User: The target is the DNA-binding transcriptional regulator AlpA from Micromonosporaceae.

Target sequence: MAELPPPDELVGAQEIGKLLGTAKGRTKQLMASRTFPEPYVRLAGGGVWLKSEVMAWAAKHRRPRPGSDEDDQA

Starting nanobody, numbered sequentially: QVKLQESGGGLVQPGESLTLSCAVSVRLANVVWIGWYRQAPGKQREMVASILIDDRTRYLDSVKGRFTVSRDNTKNTVKLQMNSLKPEDTAIYYCNAYIFSGGSINEYWGQGTQVTVSS

The predicted pose of the binder on its target:
């Protein structure tokens, strides 16, 4: 049974960048991935996601590996 | 500046009804979560009712069936209909909202409105 999300479960792109530890440009690239979760709601100024879905995605797609996917060029 | 303004509080007898309103100074389409909290003297603040942007709602167990939260996007208001009021419902009621702007979600509080149910 799904419970309603608490307010701190709702995140926009700025909060996602902090959760992923990535700069703005890299955050946009990651969020454009075909596997990135669908937003909970899409507003005129951008989407809002569930924090738990973003973190689950990150655990699956950002596992520790040598590679450029984790490197961020500012 | 974002402003939340509660109204509709007052003094009522047990069993009577009140409707609280929360006027929001930005479009409700950007309000992702809004809730009503209450605080009685000497007690901790507690969430009474909440409504998400998709109109799903949640209620404190002690108010289920008596209170109804709803939103009117055209009037930029969220309402709390309070029926069958009891003396234990006496409190200051606060509107609390999480509002999306600029890729970020920020929290805001109103000033509160007093509800008094005489014993």
């Amino acid at each position: 049974m799904a419970e309603l999300p608490p307010p701190d479960e709702l995140v926009g792109a700025q909060e996602i960048g902090k959760l992923l530890g990535t700069a703005k440009g890299r955050t946009k690239q990651l969020m454009a991935s075909r596997t990135f979760p669908e937003p909970y709601v899409r507003l005129a100024g951008g989407g809002v996601w569930l924090k738990s879905e973003v973190m689950a995605w990150a655990a699956k797609h950002r596992r520790p590996r040598p590679g450029s996917d984790e490197d961020d060029q500012a | 500046q974002v402003k939340l303004q509660e109204s509709g509080g007052g003094l009522v007898q047990p069993g009577e009804s009140l409707t609280l309103s929360c006027a929001v100074s930005v479009r409700l389409a950007n309000v992702v979560w809004i809730g009503w909290y209450r605080q009685a003297p000497g007690k901790q603040r507690e969430m009474v009712a909440s409504i998400l942007i998709d109109d799903r709602t949640r209620y404190l167990d002690s108010v289920k069936g008596r209170f109804t939260v709803s939103r009117d996007n055209t009037k930029n208001t969220v309402k709390l209909q309070m029926n069958s009021l009891k003396p234990e419902d006496t409190a200051i009621y606060y509107c609390n909202a999480y509002i999306f702007s600029g890729g970020s979600i920020n929290e805001y509080w109103g000033q509160g409105t007093q509800v008094t149910v005489s014993s």

All structures and binding outcomes here are computer predictions, not measurements.

Choose one label for the binder edit W33R: beneficial, detrimental or neutral.

Advisor: Detrimental, with a large predicted loss. W33, in CDR1, rests against the target's P7, and with arginine there the model finds no reliable pose. Aromatic rings pair well with proline, and a flexible, charged side chain is probably a poor substitute. The starting design remains the reference, the best so far.

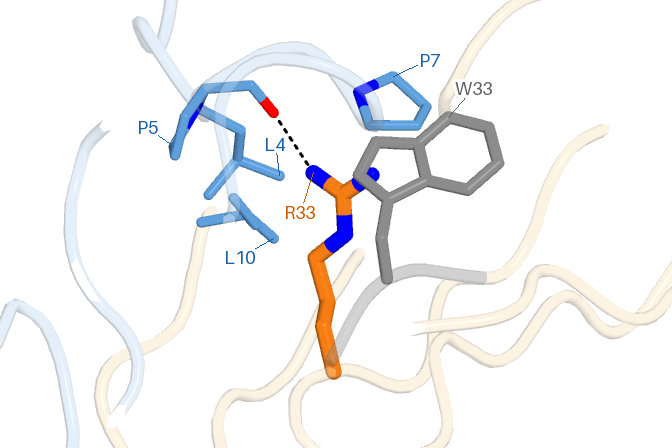
W33R beside target P7 and L10, with the old side chain gray, the new one orange and target residues blue. In every panel, a dashed line is a polar contact in that particular model; the text goes by what most predictions agree on, which may be fewer bonds.

User: Quick question: do N30F, R56I and S104T together make the nanobody bind better?

Advisor: No, it is predicted to bind far worse. In the reference, N30 grazes target L43, R56 lies against target L4 and hydrogen-bonds to Y40, and S104 touches target Q14 and hydrogen-bonds to E15. Isoleucine cannot make arginine's hydrogen bond, but the mutant has no dependable pose and no single edit can be blamed.

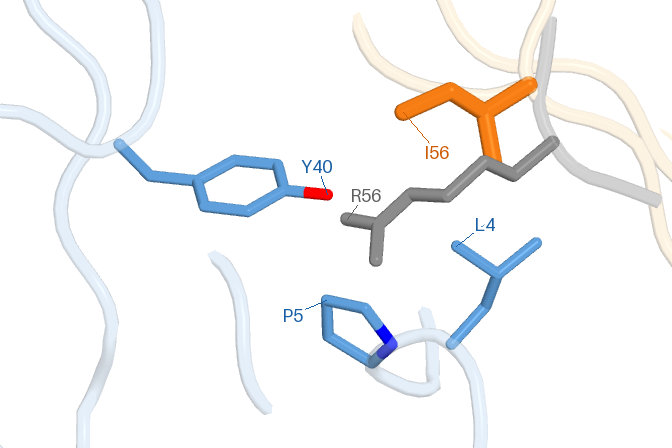
R56I with target L4, P5 and Y40.

User: Is it true, as my colleague thinks, that the R58N, Y98W, I105V mutant binds more poorly than the reference?

Advisor: No, it is predicted to bind more strongly, and it becomes the reference. In CDR3, Y98 touches only the target's P7, whereas the larger W98 also reaches D8, at the start of a helix. V105 keeps isoleucine's contacts with target L10, V11 and V48 and its backbone hydrogen bond to E15. N58 largely gives up arginine's contact with target L4. This mutant alone cannot divide the credit.

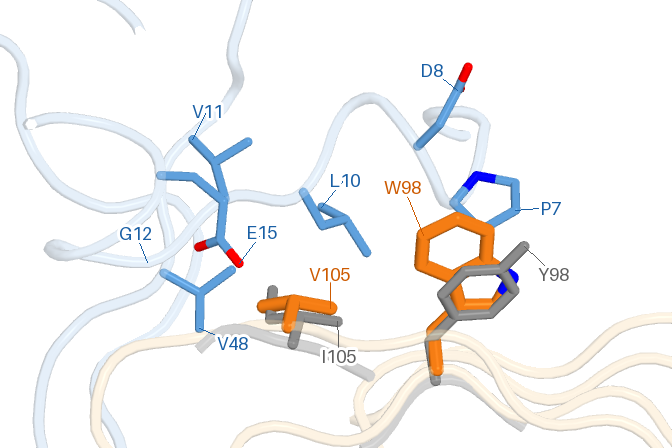
I105V and Y98W with target P7, D8, L10, V11, E15 and V48.

User: Is going back with W98Y an improvement or a regression?

Advisor: A large predicted regression, so W98 stays. Tyrosine keeps target P7 but loses D8, and the backbone hydrogen bond between binder G102 and target Q14 also disappears. This isolates tryptophan's value in the reference, which plausibly comes from its broader ring.

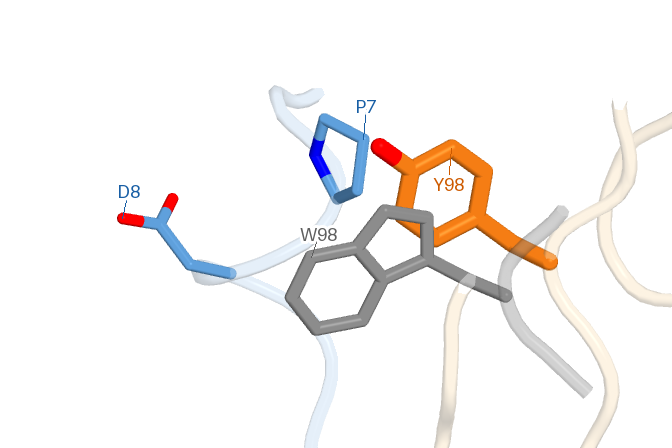
W98Y with target P7 and D8.

User: Which label fits L52F, D54N and F100L together: beneficial, detrimental or neutral?

Advisor: Detrimental in the prediction, so they are dropped. In CDR2, F52 keeps leucine's contacts with target L4 and Y40 but loses P5, and position 54 goes from brushing Y40 to brushing L4. L100 meets the same target residues as phenylalanine: L43, G45, G46 and V48. Binder N30 gains a hydrogen bond to the target's G45 backbone and S104 settles against E15, but the bonds from R56 to Y40 and G102 to Q14 vanish. Those losses may outweigh the gains.

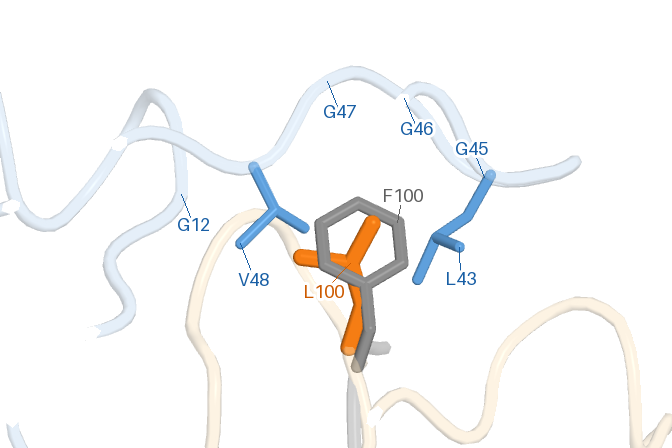
F100L with target L43, G45, G46 and V48.

User: Does I53G improve binding?

Advisor: No, predicted binding falls sharply, and I53 stays. Isoleucine covers V41 and L43 on a target strand, while glycine hardly reaches L43. Binder V32 picks up L43, but L52 loses target P5 and V105 loses L10. Removing this hydrophobic side chain seems to loosen the fit well beyond its own site.

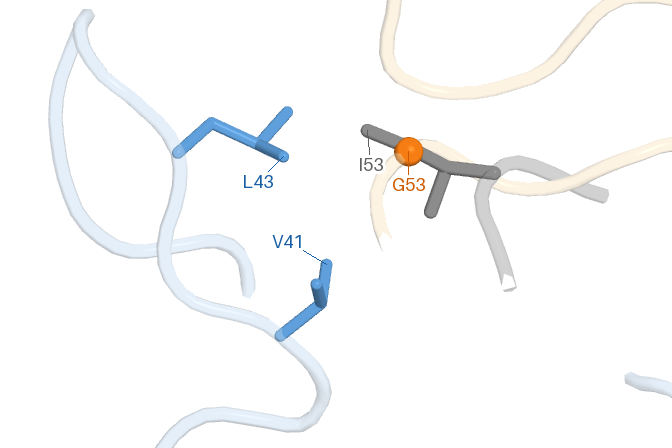
I53G with target V41 and L43.

User: My colleague expects S104E to bind more poorly than the reference. Is that so?

Advisor: Yes, the prediction agrees, by a wide margin. S104 only skims target Q14 and E15, and glutamate holds no stable contact at all. Binder G102 also loses its bond to Q14, and V105 comes away from target V48. Repulsion from E15 may be displacing this stretch of CDR3. The reference keeps serine.

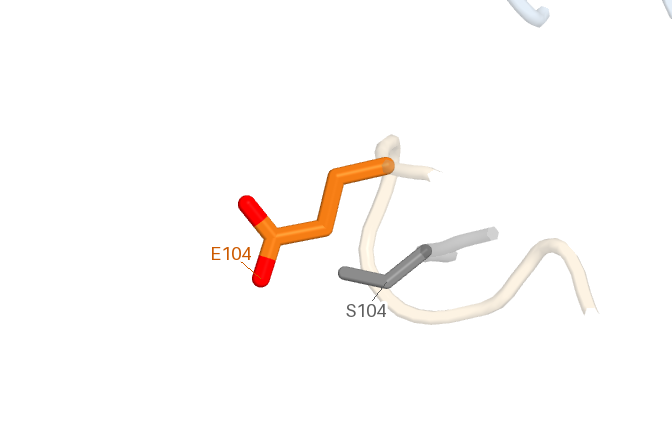
S104E, with the old binder laid onto the new pose and no target residue near enough to draw.

User: Are W33V, D54R and F100L together an improvement or a regression?

Advisor: A predicted regression, so none is kept. V33 touches target L4 instead of P7, R54 loses aspartate's faint contact with Y40, and L100 retains phenylalanine's partners. The N30 and S104 gains seen with the earlier F100L mutant return, but binder L52 loses target P5 and R56 loses both L4 and Y40. Leucine at 100 is never tested alone, so its share is unclear.

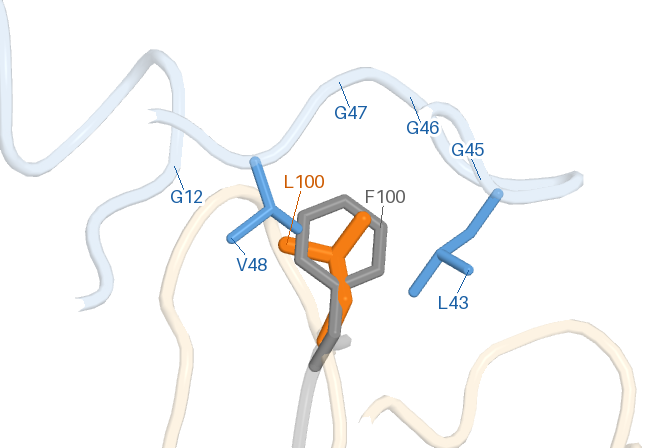
F100L beside target L43, G45, G46 and V48.

User: Choose a label for I53D, G102A and S104G: beneficial, detrimental or neutral.

Advisor: Strongly detrimental by prediction, with no trustworthy pose, so the reference stands. Aspartate puts a charge where I53 meets the target's hydrophobic V41 and L43, a likely cost. The other edits may alter the CDR3 backbone where G102 bonds to target Q14 and S104 skims Q14 and E15, but the effects cannot be separated.

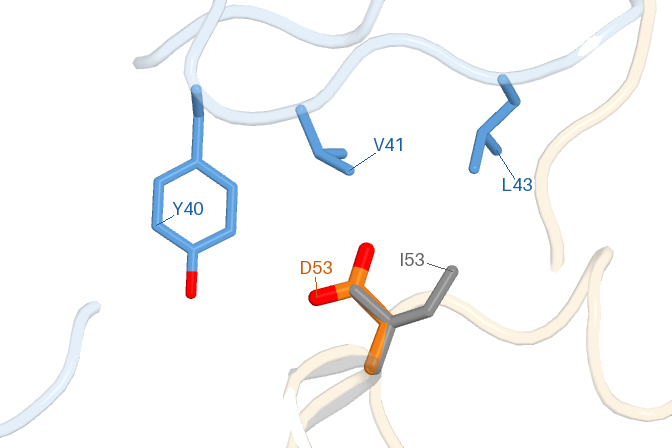
I53D laid onto the earlier design's pose, with target Y40, V41 and L43.

User: Do W33L, W98E and G103K make it bind better?

Advisor: No, it is expected to bind much worse, and they are discarded. L33 trades target P7 for L10, and E98 touches P7 and L10 but loses D8. K103 preserves glycine's backbone hydrogen bonds with target A13 and Q14, yet brings a positive charge near the target's K24. CDR2 contacts reshuffle, and G102's bond to Q14 goes. Both the missing tryptophans and the charge repulsion could contribute.

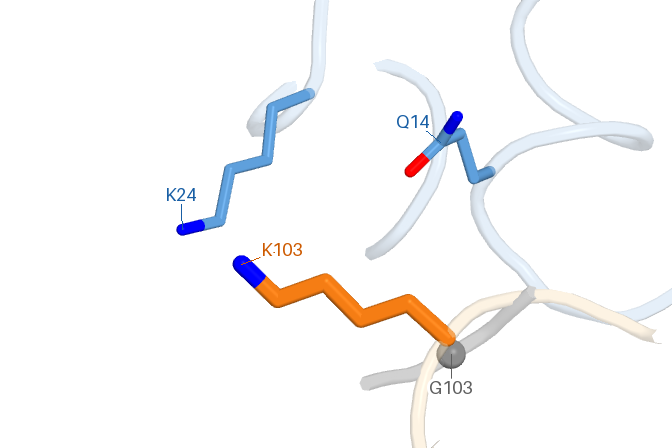
G103K with target Q14 and K24.

User: Is my colleague right that the L52Y, N58W, S104L mutant binds more poorly?

Advisor: No, predicted binding is comparable, and the reference is unchanged. Y52 keeps target L4 and P5 and gives up Y40, while adding a hydrogen bond to P5's backbone. W58 lacks even asparagine's light contact with L4. L104 sits more fully against target Q14 and E15 than serine does, so bulk alone is unlikely to explain the S104E result. Gains and losses may cancel here.

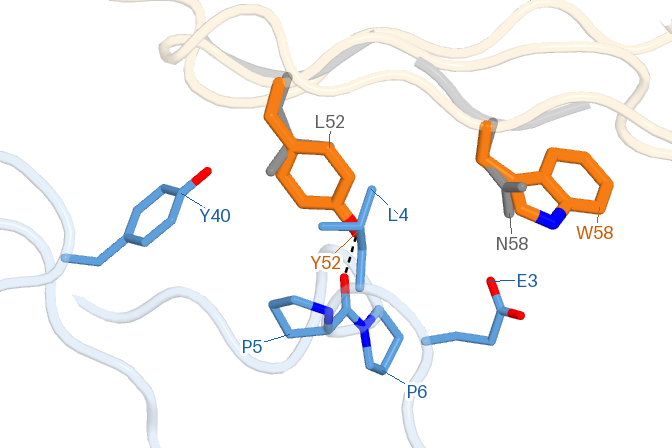
L52Y and N58W with target L4, P5, P6 and Y40.

User: Is G102K an improvement or a regression?

Advisor: A predicted improvement, and it is carried into the reference. Lysine keeps glycine's backbone hydrogen bond to target Q14 and adds no new contact, so the contacts do not explain the gain.

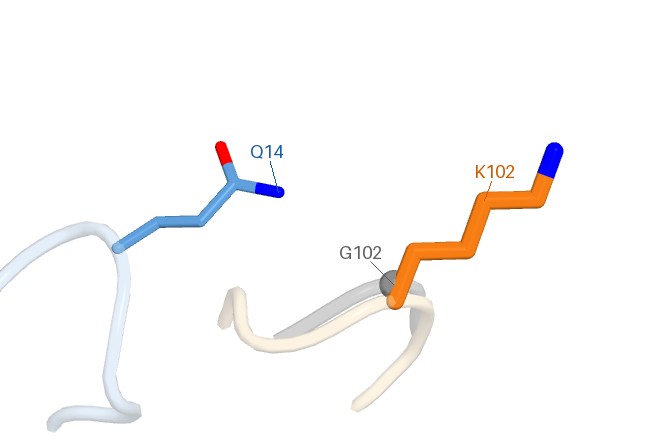
G102K with target Q14.

User: How would you label N58I: beneficial, detrimental or neutral?

Advisor: Detrimental, with a steep predicted drop and no reliable pose, so N58 stays. Asparagine only grazes target L4, which hardly accounts for such an effect. Tryptophan is tolerated here in the earlier triple mutant, so neither size nor hydrophobicity offers a simple explanation.

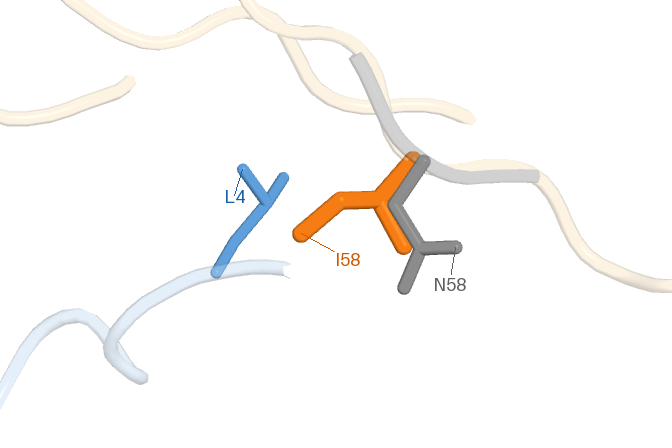
N58I laid onto the earlier design's pose, with target L4.

User: Does G103D make it bind better?

Advisor: Yes, predicted binding goes up, and this mutant is the new reference. Aspartate preserves the backbone hydrogen bonds with target A13 and Q14 and adds contact with A13, at the start of a helix. A negative charge generally suits a helix's amino end, and K103 earlier sat near target K24, so electrostatics may help too, though no salt bridge is seen.

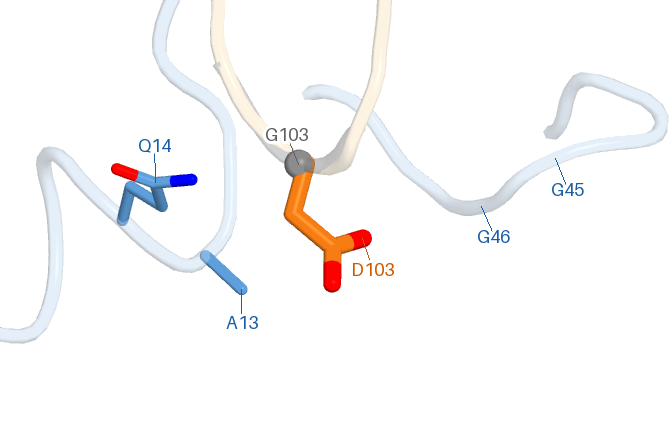
G103D with target A13, Q14, G45 and G46.

User: My colleague thinks W33G binds more poorly than the reference. What is your opinion?

Advisor: The prediction sides with your colleague, and the loss is large. Glycine gives up target P7 and the pose shifts. Binder V32 loses L10, L52 loses P5 and D54 loses its hydrogen bond to Y40. New contacts, from binder S50, L52 and N58 to target L4, Y40 and A2 respectively, evidently fail to compensate. W33 appears to anchor the pose, and it stays.

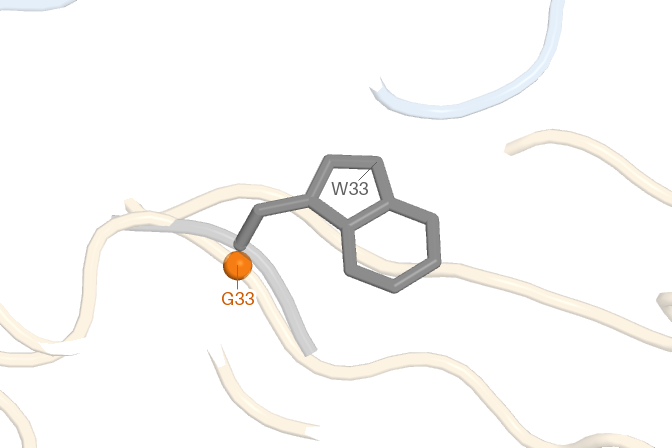
W33G, with the old binder laid onto the new pose and no target residue near enough to draw.

User: Are V32T, F100K and S104E together an improvement or a regression?

Advisor: A large predicted regression with no dependable pose, so they are not kept. Threonine adds polarity where V32 meets target L10, and lysine puts a charge where F100 covers L43, G45, G46 and V48. Glutamate replaces a serine that now hydrogen-bonds to target E15. S104E is already costly alone in an earlier reference, so the other edits' roles are uncertain.

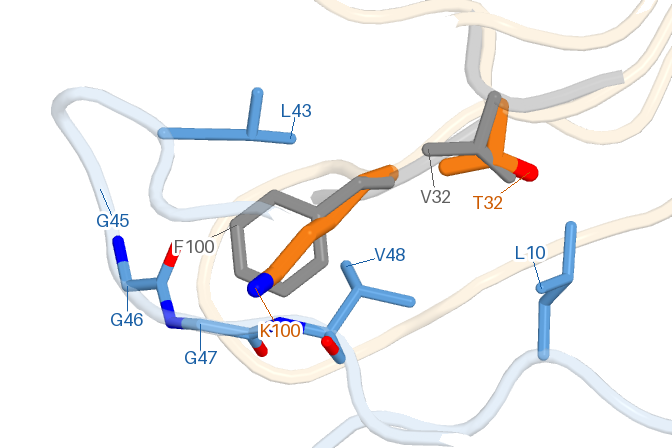
F100K and V32T laid onto the earlier design's pose, with target L10, L43, G45, G46 and V48.

User: Which design is best overall, and what does this target want from a binder?

Advisor: The best carries R58N, Y98W, G102K, G103D and I105V. It has a confident modelled interface and is predicted to bind far better than the start.

Final sequence: QVKLQESGGGLVQPGESLTLSCAVSVRLANVVWIGWYRQAPGKQREMVASILIDDRTNYLDSVKGRFTVSRDNTKNTVKLQMNSLKPEDTAIYYCNAWIFSKDSVNEYWGQGTQVTVSS

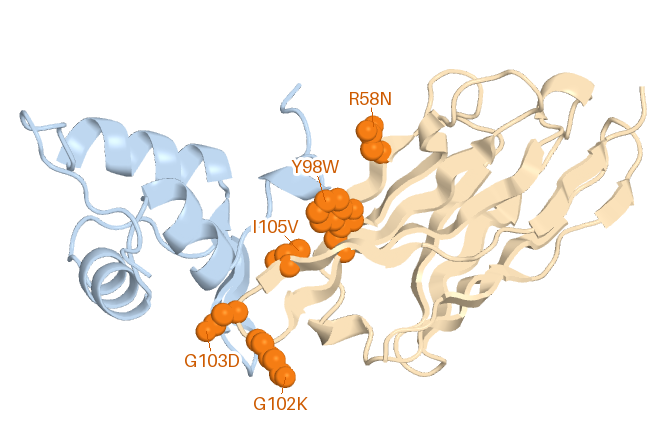
The whole final complex, with the target pale blue, the binder pale orange and side chains that differ from the start as orange spheres.

The predictions favor tryptophans at binder positions 33 and 98 against target P7, with W98 reaching D8, and a hydrophobic I53 against V41. Single edits support all three. The remaining nonpolar contacts are less directly tested: V32 on target L10, L52 and R56 on L4, F100 on the patch from L43 to V48, and V105 on L10, V11 and V48. Binder D54 adds a hydrogen bond to target Y40.

They also favor a CDR3 whose backbone hydrogen-bonds to target A13, Q14 and E15, with lysine at 102, aspartate at 103 and an uncharged residue such as serine at 104. They argue against replacing either tryptophan, stripping the side chain from 53, or placing glutamate at 104 or isoleucine at 58. More tentatively, they disfavor charges on the hydrophobic patches and a positive residue at 103, near the target's K24.